# Side-chain preferences of an antibody Fv against an integron gene cassette protein

A helical tryptophan, with a phenylalanine beside it, is the most distinctive residue of this site on a bacterial integron gene cassette protein.

Target sequence: MTRPISSIEATVLENAVRIGAVGNLSPETVASIRQLSVTATCKCGCATVWFGPKGDAAKGSIAAEACGTWNGVTIDIIVWCTDGQIVGLEVVGAGKVGLPDPTSVRSMEQWFQAP

Starting Fv: VH: QVQLQESGPGLVAPSQSLSITCTVSGFSLTKEHDNWVRQPPGKGLEWLGMILSNGNTAYNSALKSRLSISKDNSKSQVFLKMNSLHTDDTARYYCARLYLLSDAYWGQGTTVTVSS VL: DIVLTQSPASLSASVGETVTITCRASGNIQGVFAWYQQKQGKSPQLLVYYAVNLEDGVPSRFSGSGSGTQYSLKINSLQPDDFGSYYCQHSYRGLTFGGGTKLEIK

The predicted pose of the binder on its target:
């Protein structure tokens, strides 16, 4: 049920927070991303993961939003927070999607304007 | 709660300019993009352009020479200007957050009639 | 510019029937694609995002499908409330709408 956040999950999450912040996370919260524990996953089998005891029920507000590429397709990356704590890393795309390439993480402006 | 509201002139003469203001609430224009869409009576939706959160603009290529989109982040307002109006520019004009990897929200729209 | 060709332009069907509306893109848009419903006198409302994901509150009789250049909206078991106009939209490196489909219930 519970596992540590993976290195790839943490890197995607860190990049999304740095590139696509729309809320305020404390530097302490950002510095602790690699200490998060995955407590729930998406039943659909996509790469969305949740942290903390309530899983996806803890969904509060969006702390960051960015986009990336998974297997040649564009996906949306959403970082959820509640009470200043990161509670989710959600990936959304056309159907069931995996974790994006961490190096592909871009702001929405950068993605829309790219050649 | 996301809201967008358009305010425009109603009736405008041909060859004049159109100015419409969109006032937004429930989100920040420094974080989100804003779009303009029009719909002539009985016809389909036509995207006019957008202003990105960073202030860059993109326009419908067929209308680009007549359009200007700008914003005032501190007043939560987005502005559409269209020059050299024709009667074919008669339409309902919407301010919207369109699907671009995020939720879509539309204003109620404001009708602009271009008539002598 | 990527052009969306939506068909049919108008469609008449009875309550309880199943209909399919299609939208073809002139280039690969990688599923960055949405469907809107617009009822008479109202603003458009999002139905489907990322080609296949239903917006919250949309009845499960609606479904989106497709990838690349070909996309479809299927409405199972039509209800009287489903009449109106439907528009496809892409937002991959630009933004355009399809021409629309007027759905009339017999």
């Amino acid at each position: 049920m519970t596992r540590p956040i993976s290195s790839i999950e943490a890197t995607v999450l860190e990049n999304a927070v740095r590139i696509g912040a729309v809320g305020n996370l404390s530097p302490e919260t950002v510095a602790s991303i690699r200490q998060l524990s995955v407590t729930a996953t998406c039943k659909c089998g996509c790469a969305t993961v949740w942290f903390g005891p309530k899983g996806d029920a803890a969904k509060g507000s969006i702390a960051a939003e960015a986009c990336g590429t998974w297997n040649g397709v564009t996906i949306d990356i959403i970082v959820w927070c509640t009470d200043g704590q990161i509670v989710g890393l959600e990936v959304v795309g056309a159907g069931k999607v995996g974790l994006p390439d961490p190096t592909s993480v871009r702001s929405m402006e950068q993605w829309f304007q790219a050649p | 709660q996301v809201q967008l509201q358009e305010s425009g002139p109603g009736l405008v003469a041909p060859s004049q300019s159109l100015s419409i203001t969109c006032t937004v609430s429930g989100f920040s224009l420094t974080k989100e993009h804003d779009n303009w869409v029009r719909q002539p009576p009985g016809k389909g939706l036509e995207w006019l352009g957008m202003i990105l959160s960073n202030g860059n603009t993109a326009y419908n290529s067929a209308l680009k020479s007549r359009l200007s989109i700008s914003k005032d982040n501190s007043k939560s307002q987005v502005f559409l200007k269209m020059n050299s109006l024709h009667t074919d520019d008669t339409a309902r004009y919407y301010c919207a957050r369109l699907y671009l990897l995020s939720d879509a929200y539309w204003g109620q729209g404001t009708t602009v009639t271009v008539s002598s | 510019d990527i052009v969306l060709t939506q068909s049919p332009a108008s469609l008449s069907a009875s309550v309880g029937e199943t209909v399919t509306i299609t939208c073809r893109a002139s280039g690969n848009i990688q599923g960055v694609f949405a469907w809107y419903q617009q009822k008479q006198g109202k603003s458009p409302q999002l139905l489907v995002y990322y080609a296949v994901n239903l917006e919250d509150g949309v009845p499960s009789r609606f479904s989106g499908s497709g990838s690349g250049t070909q996309y479809s909206l299927k409405i199972n078991s039509l209800q009287p409330d489903d009449f109106g106009s439907y528009y496809c939209q892409h937002s991959y490196r630009g933004l355009t709408f399809g021409g629309g489909t007027k759905l009339e219930i017999k």

Numbering is sequential along each chain and follows no antibody scheme. All structures and binding outcomes here are computed rather than measured.

Initially, that tryptophan, target W111, meets heavy-chain L100 and L101 and light-chain V32. Each trial is compared with the reference, the best design so far.

## 1. Heavy-chain 33

Swapping heavy-chain H to F at position 33 is predicted to improve binding and is kept. Both rings lie against target M108, though heavy-chain L101 loses target D76. The less polar ring probably suits methionine better.

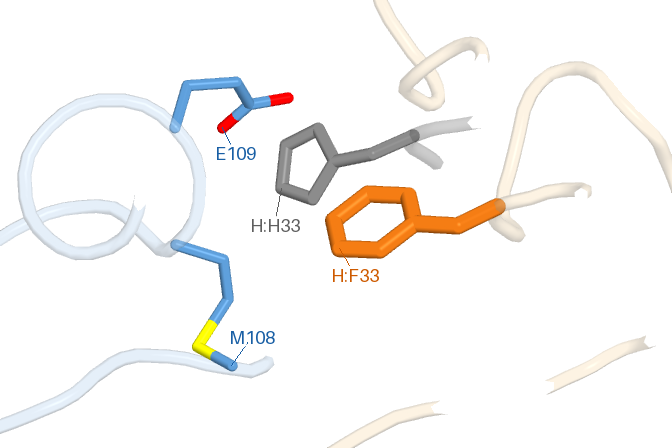
Heavy-chain H to F at position 33 near M108 and E109, with the old side chain gray, the new orange and target residues blue. Each close-up shows one of several predicted models, with close polar atoms joined by dashes; only those that persist from model to model count as bonds in the text.

## 2. Heavy-chain 29 and 54

Heavy-chain L to R at position 29 and N to D at position 54 are together expected to enhance affinity, and both carry forward. Unlike the leucine, R29 reaches target W80, and arginine generally pairs well with aromatic rings. Heavy-chain Y99 also gains a hydrogen bond to target E65. D54 stays against target E109 despite their like charges, so its own value is unclear.

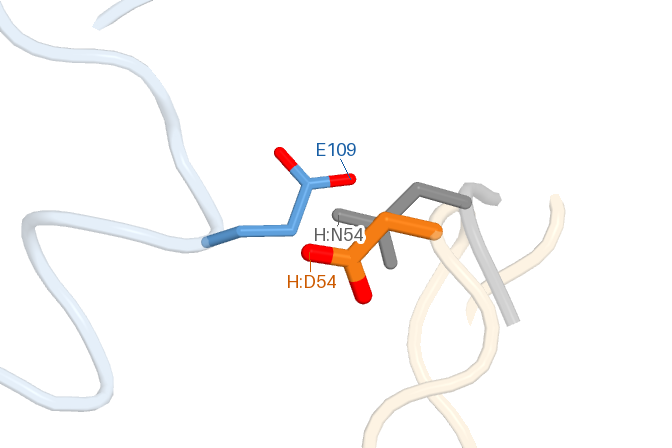
Heavy-chain N to D at position 54 beside target E109.

## 3. Light-chain 93

Light-chain R to G at position 93 scores above the reference and is adopted. Arginine touches target A114 and hydrogen-bonds to the P115 backbone, whereas glycine only grazes F112 and P115. Removing bulk may let other residues settle: heavy-chain L52 now meets target F112, and light-chain Y92 meets P115.

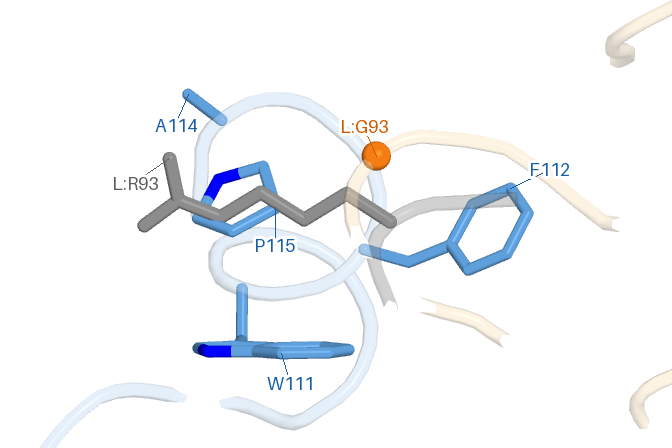
Light-chain R to G at position 93 with target W111, F112, A114 and P115.

## 4. Heavy-chain 31, 54 and 100, light-chain 93

Heavy-chain K to R at position 31, D to T at position 54 and L to P at position 100 accompany light-chain G to N at position 93. Predicted affinity is far lower, and the reference stands. K31's salt bridge to target E109 gives way to arginine packing against E65, while T54 hardly reaches E109. Proline trades target M108 and W111 for F112, and N93 touches target A114. A looser hold on the helix may be responsible.

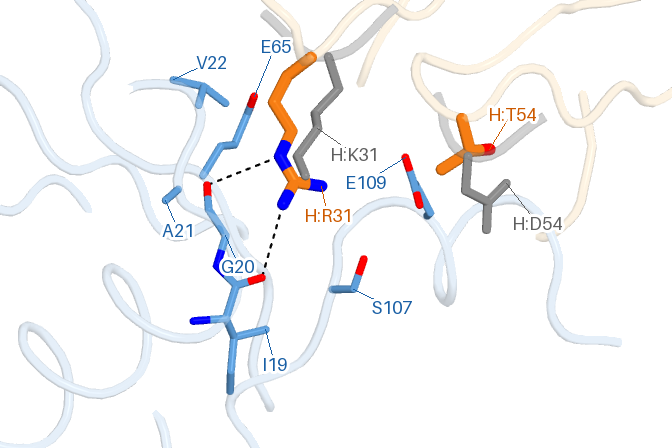
Heavy-chain K to R at position 31 and D to T at position 54 near target V22, E65 and E109.

## 5. Heavy-chain 54, light-chain 30

Heavy-chain D to N at position 54 with light-chain Q to E at position 30 is predicted to be very damaging and is discarded. N54 scarcely contacts target E109. E30 keeps a hydrogen bond to target T74 but loses V73 and the bonds to the G72 and T74 backbone, plausibly because glutamate's side chain cannot donate hydrogen bonds.

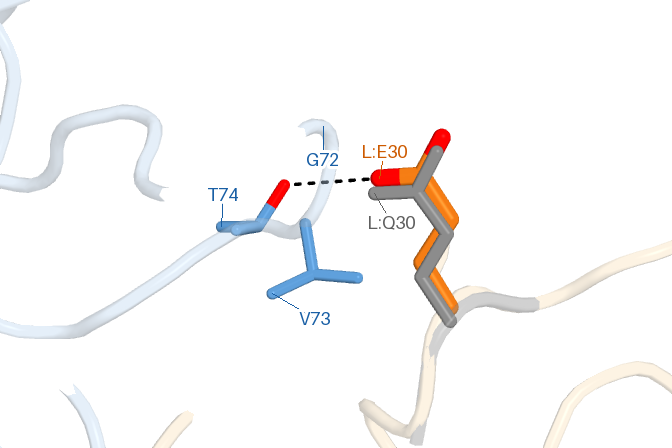
Light-chain Q to E at position 30 beside target G72, V73 and T74.

## 6. Heavy-chain 31 and 54

Heavy-chain K to N at position 31 with D to Y at position 54 scores far below the reference and is dropped. In the reference, K31 forms a salt bridge with target E109 and D54 rests against it. The variant cannot be placed reliably on the target, so no new contacts explain the result.

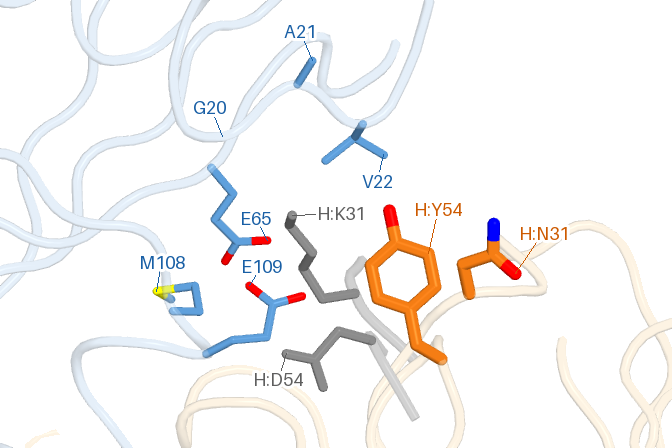
Heavy-chain K to N at position 31 and D to Y at position 54, laid onto the reference pose near target V22, E65, M108 and E109.

## 7. Heavy-chain 50, light-chain 32, 49 and 94

Heavy-chain M to I at position 50 joins light-chain V to M at position 32, Y to W at position 49 and G to I at position 94. The set is expected to reduce affinity and is not kept. Packing against target F112, W111 and V92 persists, M32 adds target T74, and I94 engages target F112. However, heavy-chain K31 shifts its salt bridge from target E109 to D76, and heavy-chain F33 loses E109. The added bulk may displace useful contacts elsewhere.

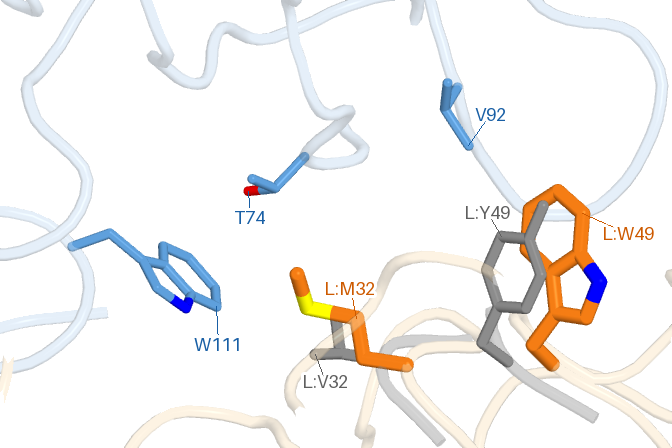
Light-chain V to M at position 32 and Y to W at position 49 with target T74, V92 and W111.

## 8. Heavy-chain 33 and 52, light-chain 30 and 91

Heavy-chain F to L at position 33 and L to I at position 52 come with light-chain Q to D at position 30 and S to N at position 91. They are predicted to impair binding severely, leaving the reference unchanged. L33 loses target M108 and E109, and I52 retains target F112 but not E109 or Q113. D30 loses the bond to target G72, while position 91 remains marginal. Thinner packing on the helix is a plausible cause, although no swap is isolated.

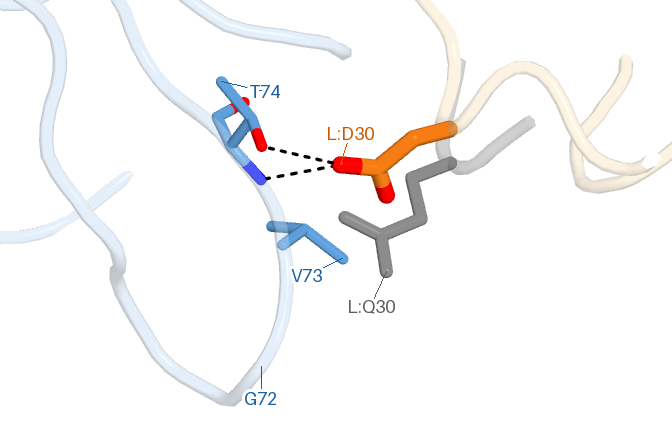
Light-chain Q to D at position 30 beside target G72, V73 and T74.

## 9. Heavy-chain 52, light-chain 94

With heavy-chain L to V at position 52 and light-chain G to A at position 94, predicted affinity is much lower, and neither is retained. Leucine spans target E109, F112 and Q113, but valine reaches only E109, suggesting that it is too short. A94 finds no consistent partner, and heavy-chain R29 leaves target W80.

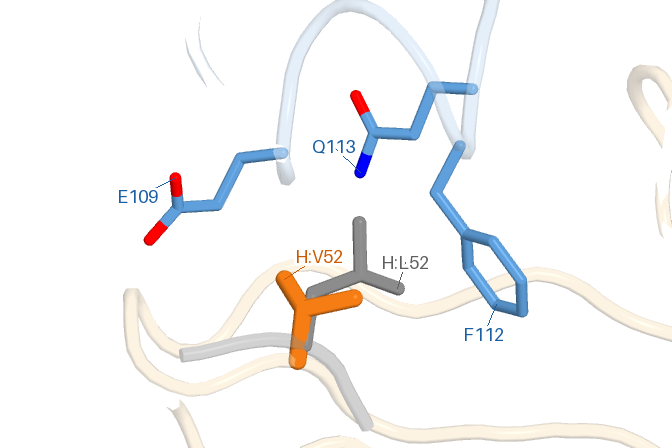
Heavy-chain L to V at position 52 with target E109, F112 and Q113.

## 10. Heavy-chain 54 and 101

Heavy-chain D to N at position 54 and L to Y at position 101 are expected to reduce affinity sharply and are set aside. Tyrosine keeps leucine's contacts with target E65, D76 and I78 and adds a hydrogen bond to E65, but loses V92. N54 again only brushes target E109. Either swap could be responsible.

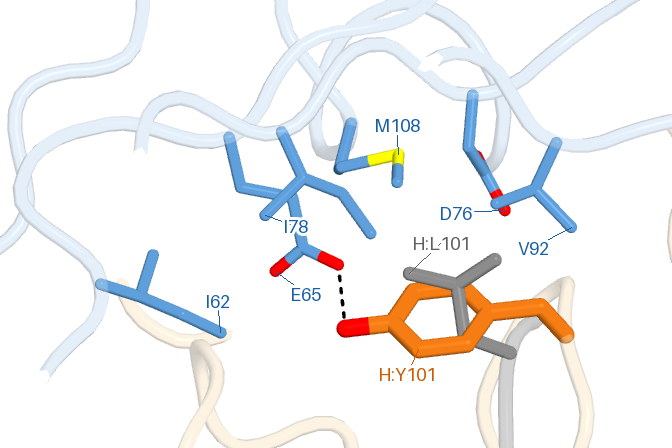
Heavy-chain L to Y at position 101 among target E65, D76, I78 and V92.

## 11. Heavy-chain 58, light-chain 95

Heavy-chain A to L at position 58 with light-chain L to F at position 95 is predicted to be advantageous, giving a new reference. The old side chains make little or no target contact, whereas both replacements press against target F112. Burying this ring with both chains probably outweighs contacts lost at target W80 and V92.

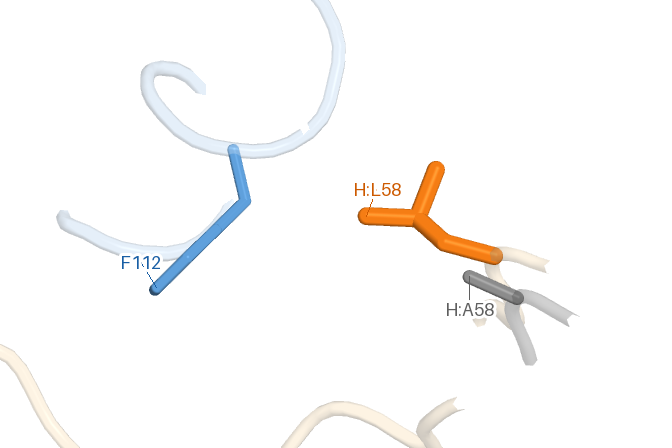
Heavy-chain A to L at position 58 beside target F112.

## 12. Light-chain 50

Light-chain Y to V at position 50 is predicted to impair binding and is rejected. Tyrosine covers target D76, V92 and G93, while valine touches only G93. A small branched side chain apparently cannot replace the broad ring.

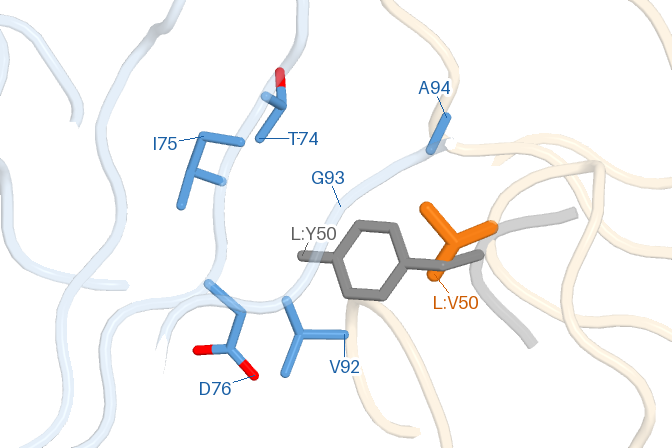
Light-chain Y to V at position 50 near target D76, V92 and G93.

## 13. Light-chain 51

Light-chain A to S at position 51 is predicted to be tolerated, scoring about level with the reference, which stays. Both residues merely skim target A94, so the added hydroxyl presumably has little to engage.

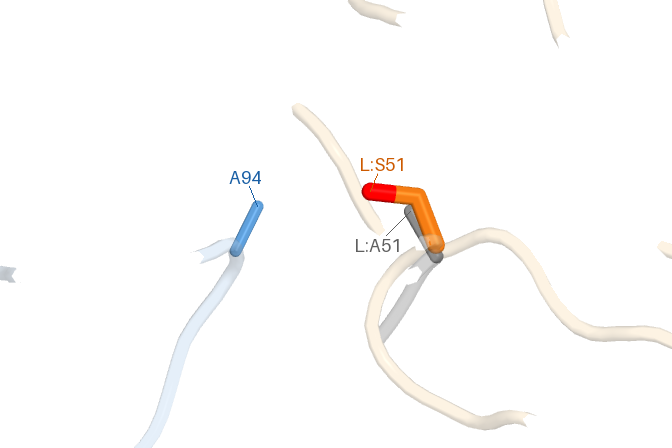
Light-chain A to S at position 51 beside target A94.

## 14. Heavy-chain 99 and 104, light-chain 30 and 95

Heavy-chain Y to K at position 99 and A to M at position 104 accompany light-chain Q to S at position 30 and F to Y at position 95. Predicted affinity is higher, and all are kept. S30 gives up target V73 but preserves the hydrogen bonds to T74 and adds a backbone-to-backbone bond there. Y95 still meets target F112. K99 loses tyrosine's contacts with target E65 and M108, and position 104 remains without a steady partner. Meanwhile, heavy-chain S53 hydrogen-bonds to target E109 and heavy-chain L98 reaches target M108, so the benefit may be partly indirect.

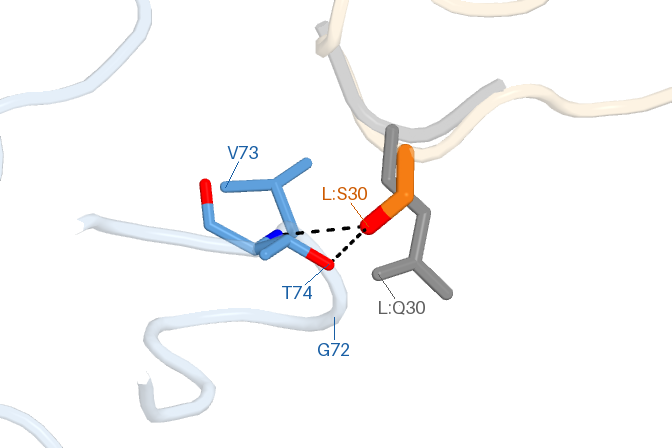
Light-chain Q to S at position 30 beside target G72, V73 and T74.

## 15. Light-chain 50

Light-chain Y to A at position 50 scores below the reference and is not adopted. Here tyrosine hydrogen-bonds to the side chain and backbone of target D76 and lies across D76, V92, G93 and A94. Alanine, like valine, retains only G93, again suggesting that the ring's reach matters.

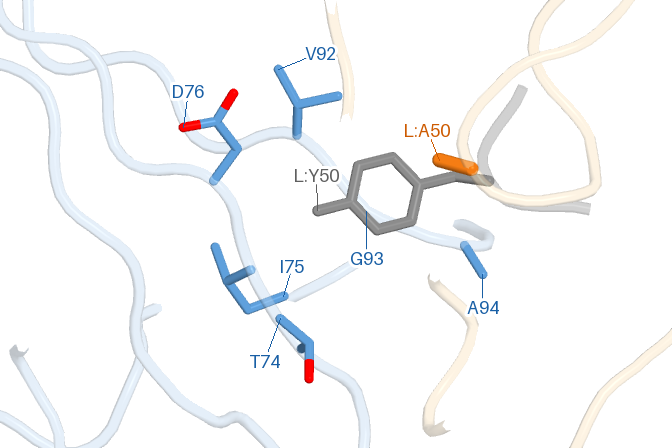
Light-chain Y to A at position 50 near target D76, V92, G93 and A94.

## What the predictions favor

The best design overall comes from trial 14, with predicted binding far better than at the start.

Final Fv: VH: QVQLQESGPGLVAPSQSLSITCTVSGFSRTKEFDNWVRQPPGKGLEWLGMILSDGNTLYNSALKSRLSISKDNSKSQVFLKMNSLHTDDTARYYCARLKLLSDMYWGQGTTVTVSS VL: DIVLTQSPASLSASVGETVTITCRASGNISGVFAWYQQKQGKSPQLLVYYAVNLEDGVPSRFSGSGSGTQYSLKINSLQPDDFGSYYCQHSYGGYTFGGGTKLEIK

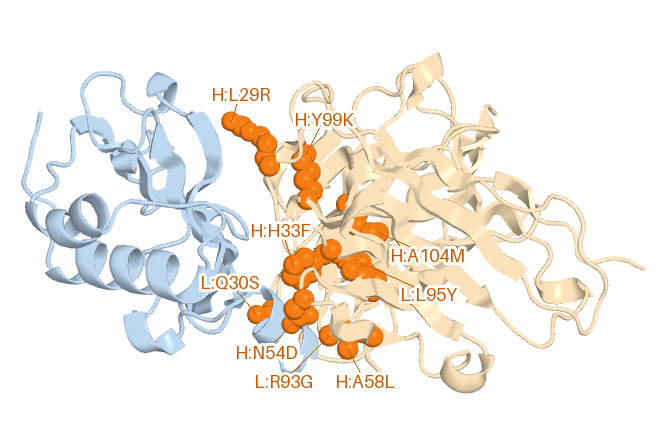
The final complex, with the target pale blue, the binder pale orange and side chains that differ from the start as orange spheres.

On the target helix, the predictions favor hydrophobic and aromatic cover around M108, W111 and F112. Heavy-chain F33, L52, L58 and L101 and light-chain Y95 help supply it, although only F33 is tested alone. Glycine is preferred to arginine at light-chain 93, perhaps because it leaves room for this packing.

Target E109 appears to suit a salt bridge from heavy-chain K31 and a hydrogen bond from heavy-chain S53. Every variant replacing heavy-chain D54 scores far below its reference, but each carries other swaps, so the case for aspartate remains circumstantial.

Along the target strands, the predictions favor tyrosine at light-chain 50, over target D76 and V92, and a neutral hydrogen-bonding residue at light-chain 30, facing target T74. They disfavor small side chains at light-chain 50 and, less certainly, acids at light-chain 30, β-branched residues at heavy-chain 52 and swaps that break the salt bridge to target E109.